# Nanobody recognition of a phosphagen kinase domain protein

A tryptophan on a helix lends its broad indole ring to a binding site on the phosphagen kinase C-terminal domain-containing protein from Legionellales. The binder examined here is a nanobody. All structures and outcomes are computed, and none has been measured.

Target sequence: MESVVNQIIHYEKQLLAKKDSVAVLINLIDDEFIEYGSNGKIHDKNEAARWLSLEDYSEATGTEFEAKLLVEDVVLLTYLSEMKQNHFSESKFARRISIWRRKNNIWRMVFHQGISLEK

Starting nanobody: EVQLVESGGGLVKPGGSLRLSCAASGFTHSIDEMAWFRQAPGKEREFVSAISWDRSARYADSVKGRFTISRDNAKNSLYLQMNSLRAEDTAVYYCAAIVIGFGDSITEYWGQGTLVTVSS

Structure prediction before any mutation:
């Protein structure tokens, strides 16, 4: 059934838009979360929380979402993102992968990676 | 607490040279890109030059060949060597920094500026 897939895509879009409170957004992040940023930096949940509380000068949207239920409680999500920057550069596109895991009946992102695309 | 502090501004005659510095402190992550912007009286702030952590640099057309940007990653310092100065270069020069973080989000930091006056 696709209701889980649609829910995961919705959660990813919440994280991209960053319009909800830090408390709401950080609840979508698994305690074992690891992200590899497009610039090669590594972030864990504590750093995600710190970044979510800072002023953000970029807007991000996602398209071309594809989700696969790998096993009952693990979803692989891929998509194309566009991020607009305000002062330093033009919009940037990236291919993104997220892994979502269900624990205690709650889905949280446990892995994220972005790969920058050149225009 | 993050701070960017510019120095090296002053009064210089046309054709002269000046070197600006910017000291960055309080950053817990490497700074992805550093830049100089300038604002002349009555005008909008404009891009001058930027340099990435790998030291690749870019310049506004109006300063190419006259200005050289550099950074010292060990000192977290940014520099702008300005040669062949013109009256049109008169402005407050701002140091700026980009840190890219979670989800490739951007945080921008700005200094308070240093005044450069090019006048006979």
């Amino acid at each position: 059934m696709e209701s889980v897939v649609n829910q995961i895509i919705h959660y990813e879009k919440q994280l991209l838009a960053k319009k909800d409170s830090v408390a709401v957004l950080i609840n979508l992040i698994d305690d074992e979360f690891i992200e590899y940023g497009s610039n090669g930096k590594i972030h864990d949940k504590n750093e995600a929380a710190r970044w979510l509380s800072l002023e953000d000068y970029s807007e991000a949207t996602g398209t071309e979402f594809e989700a696969k239920l790998l096993v009952e409680d693990v979803v692989l999500l891929t998509y194309l993102s566009e991020m607009k920057q305000n002062h330093f550069s033009e919009s940037k596109f990236a291919r993104r992968i997220s892994i979502w895991r269900r624990k205690n009946n709650i889905w949280r992102m446990v892995f994220h990676q972005g790969i920058s695309l050149e225009k | 607490e993050v701070q960017l502090v510019e120095s090296g501004g002053g009064l210089v005659k046309p054709g002269g040279s000046l070197r600006l510095s910017c000291a960055a402190s309080g950053f817990t992550h490497s700074i992805d890109e550093m830049a100089w912007f300038r604002q002349a009286p009555g005008k909008e702030r404009e891009f001058v030059s930027a340099i990435s952590w790998d030291r690749s640099a870019r310049y506004a057309d109006s300063v190419k060949g006259r200005f050289t940007i550099s950074r010292d990653n060990a000192k977290n310092s940014l520099y702008l060597q300005m040669n062949s100065l013109r009256a049109e270069d008169t402005a407050v020069y701002y140091c700026a920094a980009i840190v890219i973080g979670f989800g490739d989000s951007i945080t921008e930091y700005w200094g308070q500026g240093t005044l450069v006056t090019v006048s006979s």

Numbering runs sequentially along each chain, not by an antibody scheme. At the start, the binder's CDR3 loop sets Val99 and Phe102 against that tryptophan, Trp51, and pairs Asp104 with target Arg96. In CDR1, Asp32 forms a salt bridge with target Lys41, while CDR and framework residues gather around target His87 and Phe88. Each candidate makes substitutions in the best design so far and is compared with it.

## 1. Asp104Ser

Asp104Ser, in CDR3, lowers predicted affinity. The aspartate forms a salt bridge with target Arg96 and hydrogen bonds to both the side chain and backbone of target Ser38. Serine can hydrogen bond to the arginine, but loses the charge pairing and the Ser38 bonds, which probably accounts for the decline.

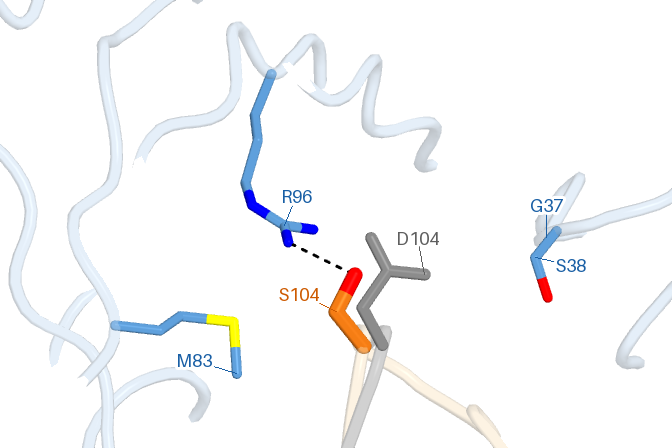
Asp104Ser beside target Ser38, Met83 and Arg96, with the old side chain gray, the new one orange and target residues blue. Only one of the repeated predictions is pictured each time, with dashes for its possible hydrogen bonds; the text goes by what most predictions agree on, which may be fewer bonds.

## 2. Ala35Val

With Ala35Val in CDR1, predicted affinity is about the same, and alanine stays. Alanine touches target Phe88, whereas the larger valine finds no lasting contact. CDR3 both gains and loses contacts elsewhere, so the changes may offset one another.

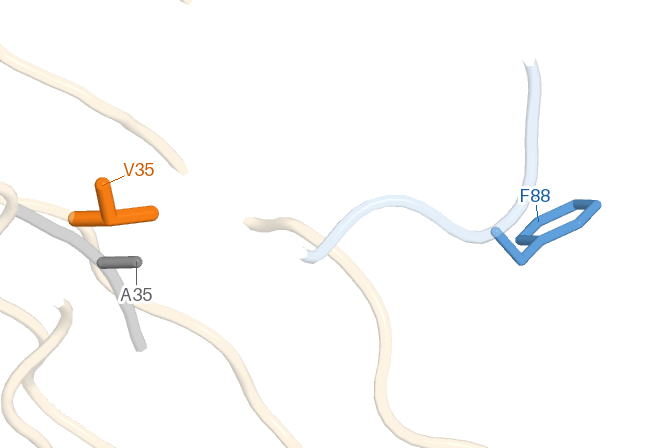
Ala35Val near target Phe88.

## 3. Phe102Leu/Ile106Leu

Predicted affinity is lower for the CDR3 pair Phe102Leu/Ile106Leu. Leu102 keeps the ring's hydrophobic partners on the target but loses Glu35. Leu106 retains only a backbone hydrogen bond to target Ser58. Both substitutions preserve hydrophobicity, suggesting that shape matters, although neither can be blamed alone.

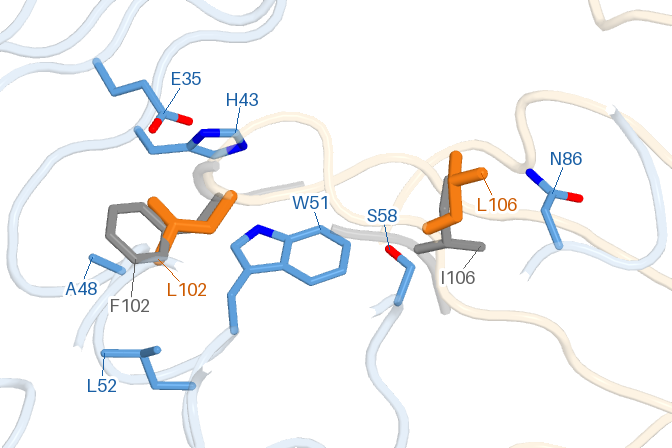
Phe102Leu/Ile106Leu among target Glu35, Ala48, Trp51, Leu52 and Ser58.

## 4. Gly101His

The candidate carrying Gly101His in CDR3 has lower predicted affinity. Glycine only grazes the target, while histidine hydrogen bonds to its Arg50 and rests on its Trp51 and Leu54. However, binder Val99 leaves target Trp51, and binder Ser30 loses its bond to target Lys41. Making room for the ring seems to cost more than its contacts return.

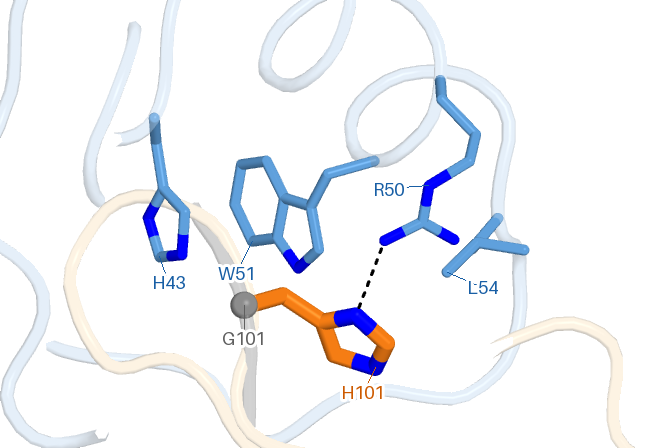
Gly101His with target His43, Arg50, Trp51 and Leu54.

## 5. Asp104Glu

Asp104Glu gives lower predicted affinity. Glutamate still lies against target Arg96, but forms neither the salt bridge nor the hydrogen bonds to target Ser38. The charge is unchanged, so the extra methylene probably carries the carboxylate out of position.

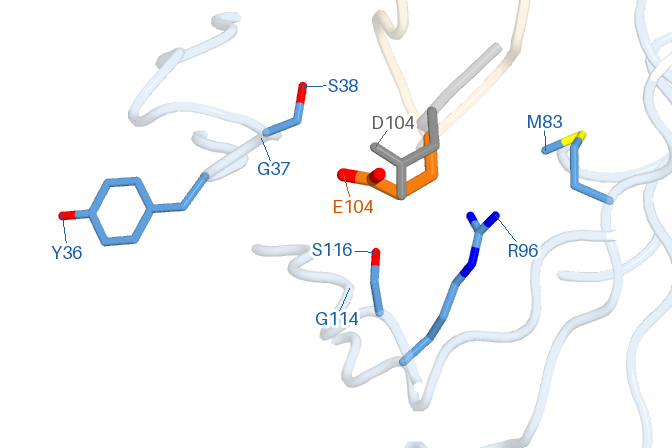
Asp104Glu beside target Gly37, Ser38, Met83 and Arg96.

## 6. Ser30Asp

Ser30Asp, in CDR1, leaves predicted affinity essentially level, and the starting nanobody remains the best design so far. Both residues bond to target Lys41 through their backbone. The added carboxylate forms no salt bridge with that lysine, which may explain the indifference.

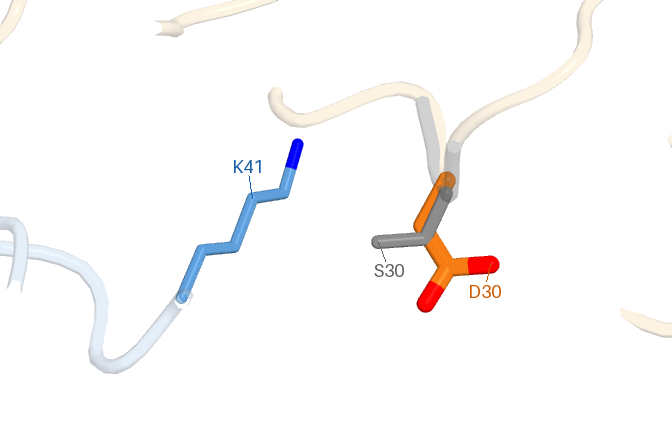
Ser30Asp next to target Lys41.

## 7. Ile106Glu

Predicted affinity is higher with Ile106Glu in CDR3, and the substitution is carried forward. Isoleucine leans on target Ser58 and Gln85, with its backbone bonded along target Asp56 to Ser58. Glutamate confines the backbone bonding to Ser58 and adds a hydrogen bond to target Asn86 and a salt bridge with target Lys92. These polar partners appear to suit a carboxylate better than a hydrocarbon.

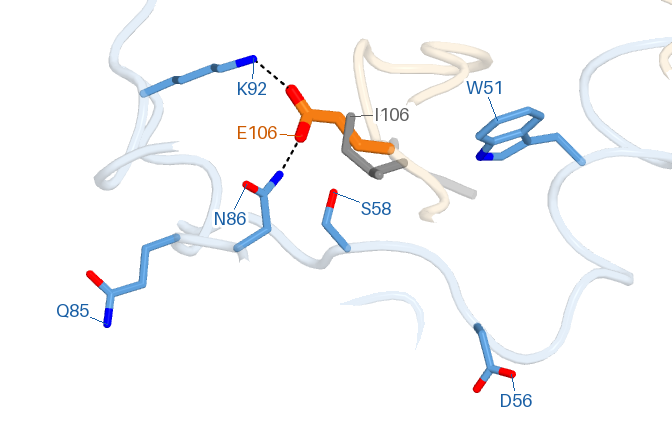
Ile106Glu among target Ser58, Gln85, Asn86 and Lys92.

## 8. Asp104Val

Asp104Val sends predicted affinity far lower. No reliable bound arrangement emerges, so valine's contacts are unknown. Its nonpolar side chain cannot reproduce the aspartate's bonds to target Ser38 and Arg96, a likely cause of the drop.

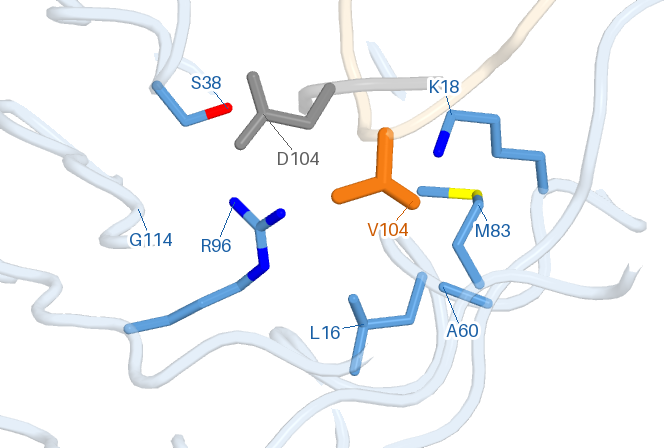
Asp104Val, laid onto the earlier design's pose, near target Ser38, Met83 and Arg96.

## 9. Arg58Thr/Ser105Thr

Together, Arg58Thr/Ser105Thr lower predicted affinity. In CDR2, the long arginine reaches the backbone of target Phe88, a hydrogen bond the short threonine does not make. In CDR3, position 105 switches its hydrogen bond from target Trp51 to target Lys18. Either change could be responsible.

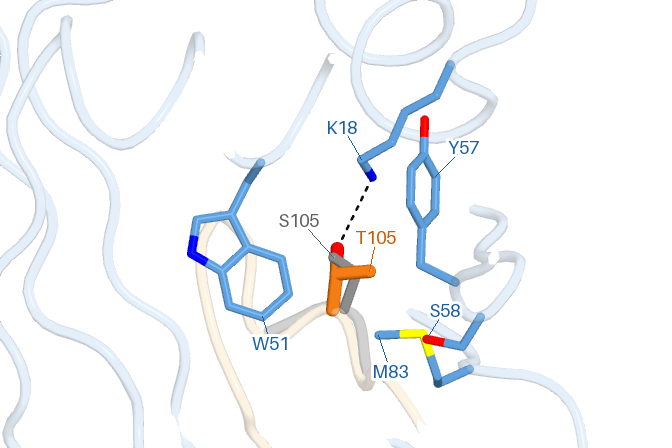
Ser105Thr with target Lys18, Trp51, Tyr57 and Ser58.

## 10. Met34Trp/Ala96Tyr

Predicted affinity hardly moves with Met34Trp/Ala96Tyr, and the pair is not kept. In CDR1, methionine only brushes the target and tryptophan makes no consistent contact. In CDR3, tyrosine extends alanine's packing on target Phe88 to His87. Hydrogen bonds from other binder residues to that target loop disappear, perhaps cancelling the added packing.

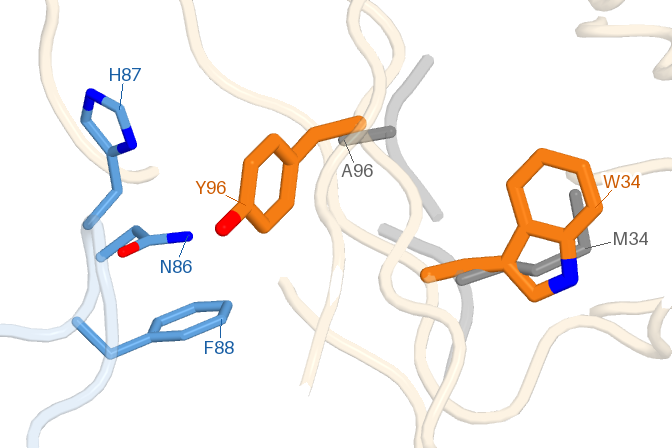
Met34Trp/Ala96Tyr near target Asn86, His87 and Phe88.

## 11. Asp104Gly

For Asp104Gly, predicted affinity is far lower. The complex is too uncertain for its contacts to be read. Glycine has no side chain to crowd the site, so the likelier causes are the missing bonds to target Ser38 and Arg96 and a looser CDR3.

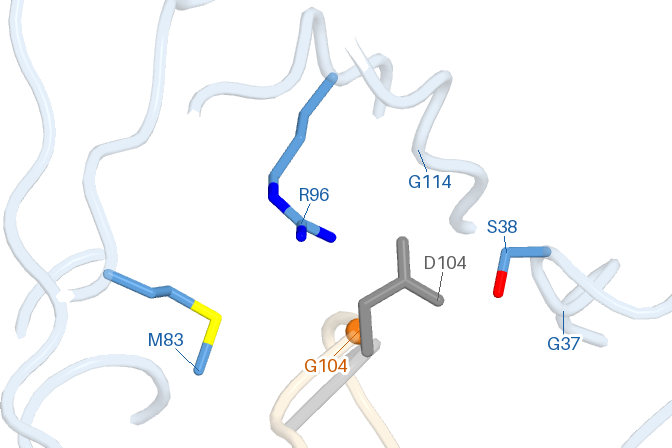
Asp104Gly beside target Gly37, Ser38, Met83 and Arg96.

## 12. Asp104His

Asp104His lowers predicted affinity sharply. Histidine lies against target Gly37, Arg96 and Gly114, without the aspartate's salt bridge or its hydrogen bonds to target Ser38. A bulky, mostly neutral ring appears to be a poor stand-in for a compact anion, despite being polar.

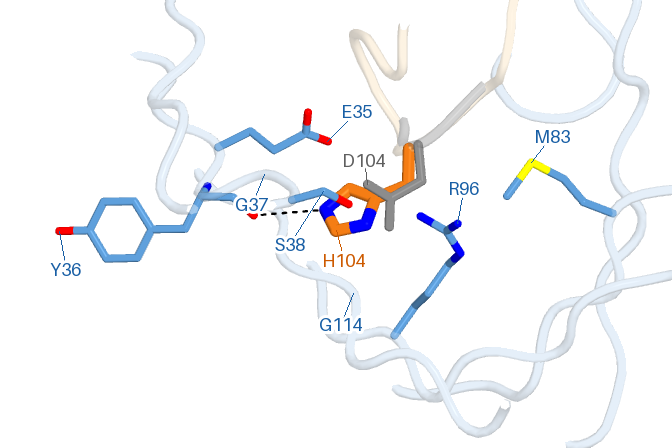
Asp104His among target Gly37, Ser38, Arg96 and Gly114.

## 13. Thr107Lys

Thr107Lys, in CDR3, yields higher predicted affinity and joins Glu106 in the best design so far. Lysine keeps threonine's packing on target Trp51 and Tyr57, adds target Leu54, and hydrogen bonds to the backbone of target Glu55. No salt bridge appears, so the benefit plausibly comes from reach: the methylenes cover nonpolar surface while the amine can meet a carbonyl.

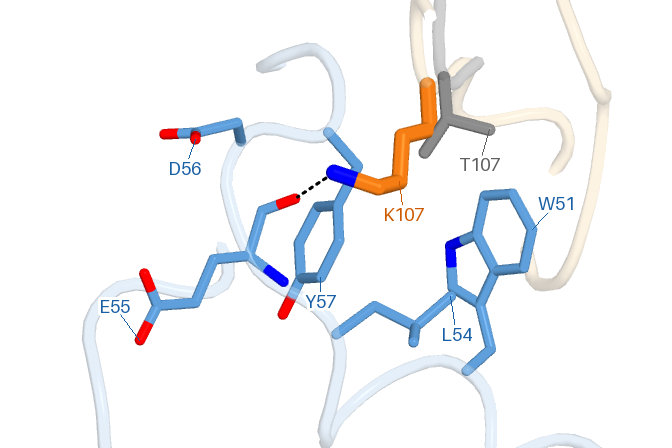
Thr107Lys with target Trp51, Leu54, Glu55 and Tyr57.

## 14. Phe102Asn

Lower predicted affinity follows Phe102Asn. The phenyl ring sits among target Lys18, Ile29, Phe33, Ala48, Trp51, Leu52 and Met109. Asparagine keeps the packing on Ala48 and Trp51 and hydrogen bonds to target Lys18 and Glu35. Those bonds apparently do not repay leaving a largely hydrophobic pocket underfilled.

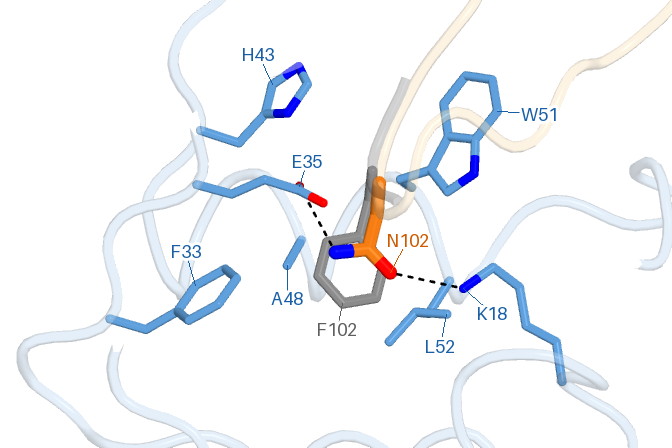
Phe102Asn among target Lys18, Phe33, Glu35, Ala48 and Trp51.

## 15. His29Phe/Ile98Leu

The candidate with His29Phe/Ile98Leu has higher predicted affinity, and both substitutions are kept. In CDR1, histidine merely skims the target, whereas phenylalanine settles against its Glu47, Arg50, Trp51 and Leu54. Binder Thr28 also gains a backbone hydrogen bond to target Arg50. In CDR3, leucine contacts target Phe88 as isoleucine does. The new aromatic packing is a plausible contributor, but neither substitution is tested alone.

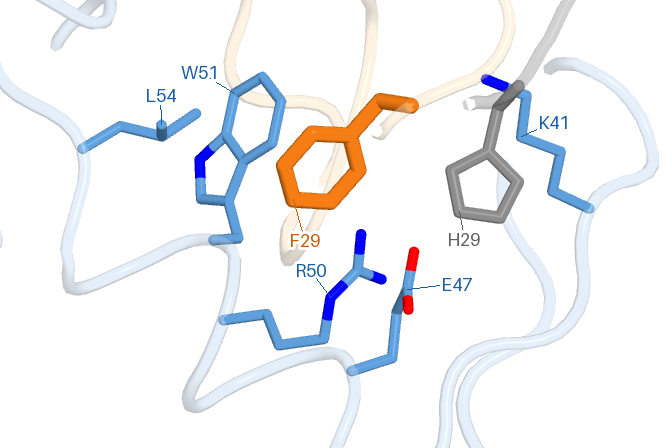
His29Phe beside target Glu47, Arg50, Trp51 and Leu54.

## 16. Asp104Ile

With Asp104Ile, predicted affinity is much lower, and aspartate stays. Isoleucine touches target Leu16, Ala60 and Arg96 but loses the salt bridge and the bonds to target Ser38. As with valine, hydrocarbon probably leaves these polar target groups without a suitable partner.

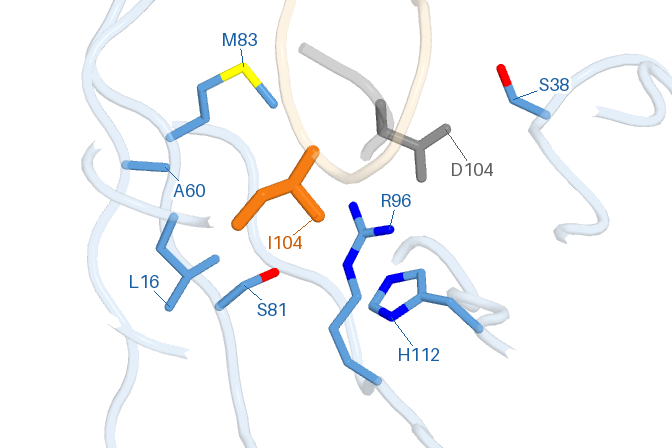
Asp104Ile among target Leu16, Ser38, Ala60 and Arg96.

## What the target asks of a binder

The best design overall is candidate 15, which carries His29Phe/Ile98Leu/Ile106Glu/Thr107Lys. Its predicted affinity is far higher than that of the start, and its interface is modelled with confidence.

Final nanobody: EVQLVESGGGLVKPGGSLRLSCAASGFTFSIDEMAWFRQAPGKEREFVSAISWDRSARYADSVKGRFTISRDNAKNSLYLQMNSLRAEDTAVYYCAALVIGFGDSEKEYWGQGTLVTVSS

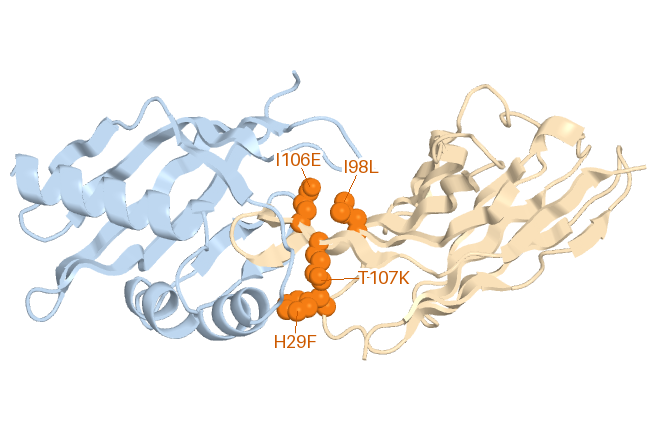
The final complex, with the target pale blue, the binder pale orange and side chains that differ from the start as orange spheres.

The predictions favor, above all, aspartate at binder position 104, where charge and length together suit target Ser38 and Arg96. Serine and glutamate lower predicted affinity, and valine, glycine, histidine and isoleucine lower it greatly. They also favor phenylalanine at binder position 102, filling the hydrophobic pocket beside target Trp51.

Around these anchors, the preferred binder has glutamate at 106, facing target Asn86 and Lys92, and a long lysine at 107, lying across target Trp51, Leu54 and Tyr57. Binder Phe29 and Leu98 are favored as a pair, one on the target's Trp51 helix and the other on its Phe88.

The predictions argue against histidine in place of binder Gly101, a small polar residue at 102, and the paired threonines at 58 and 105. Extra bulk near target Phe88 and a negative charge at binder position 30 bring no clear gain. New contacts seem to help most when they match the local chemistry and leave the existing anchors in place.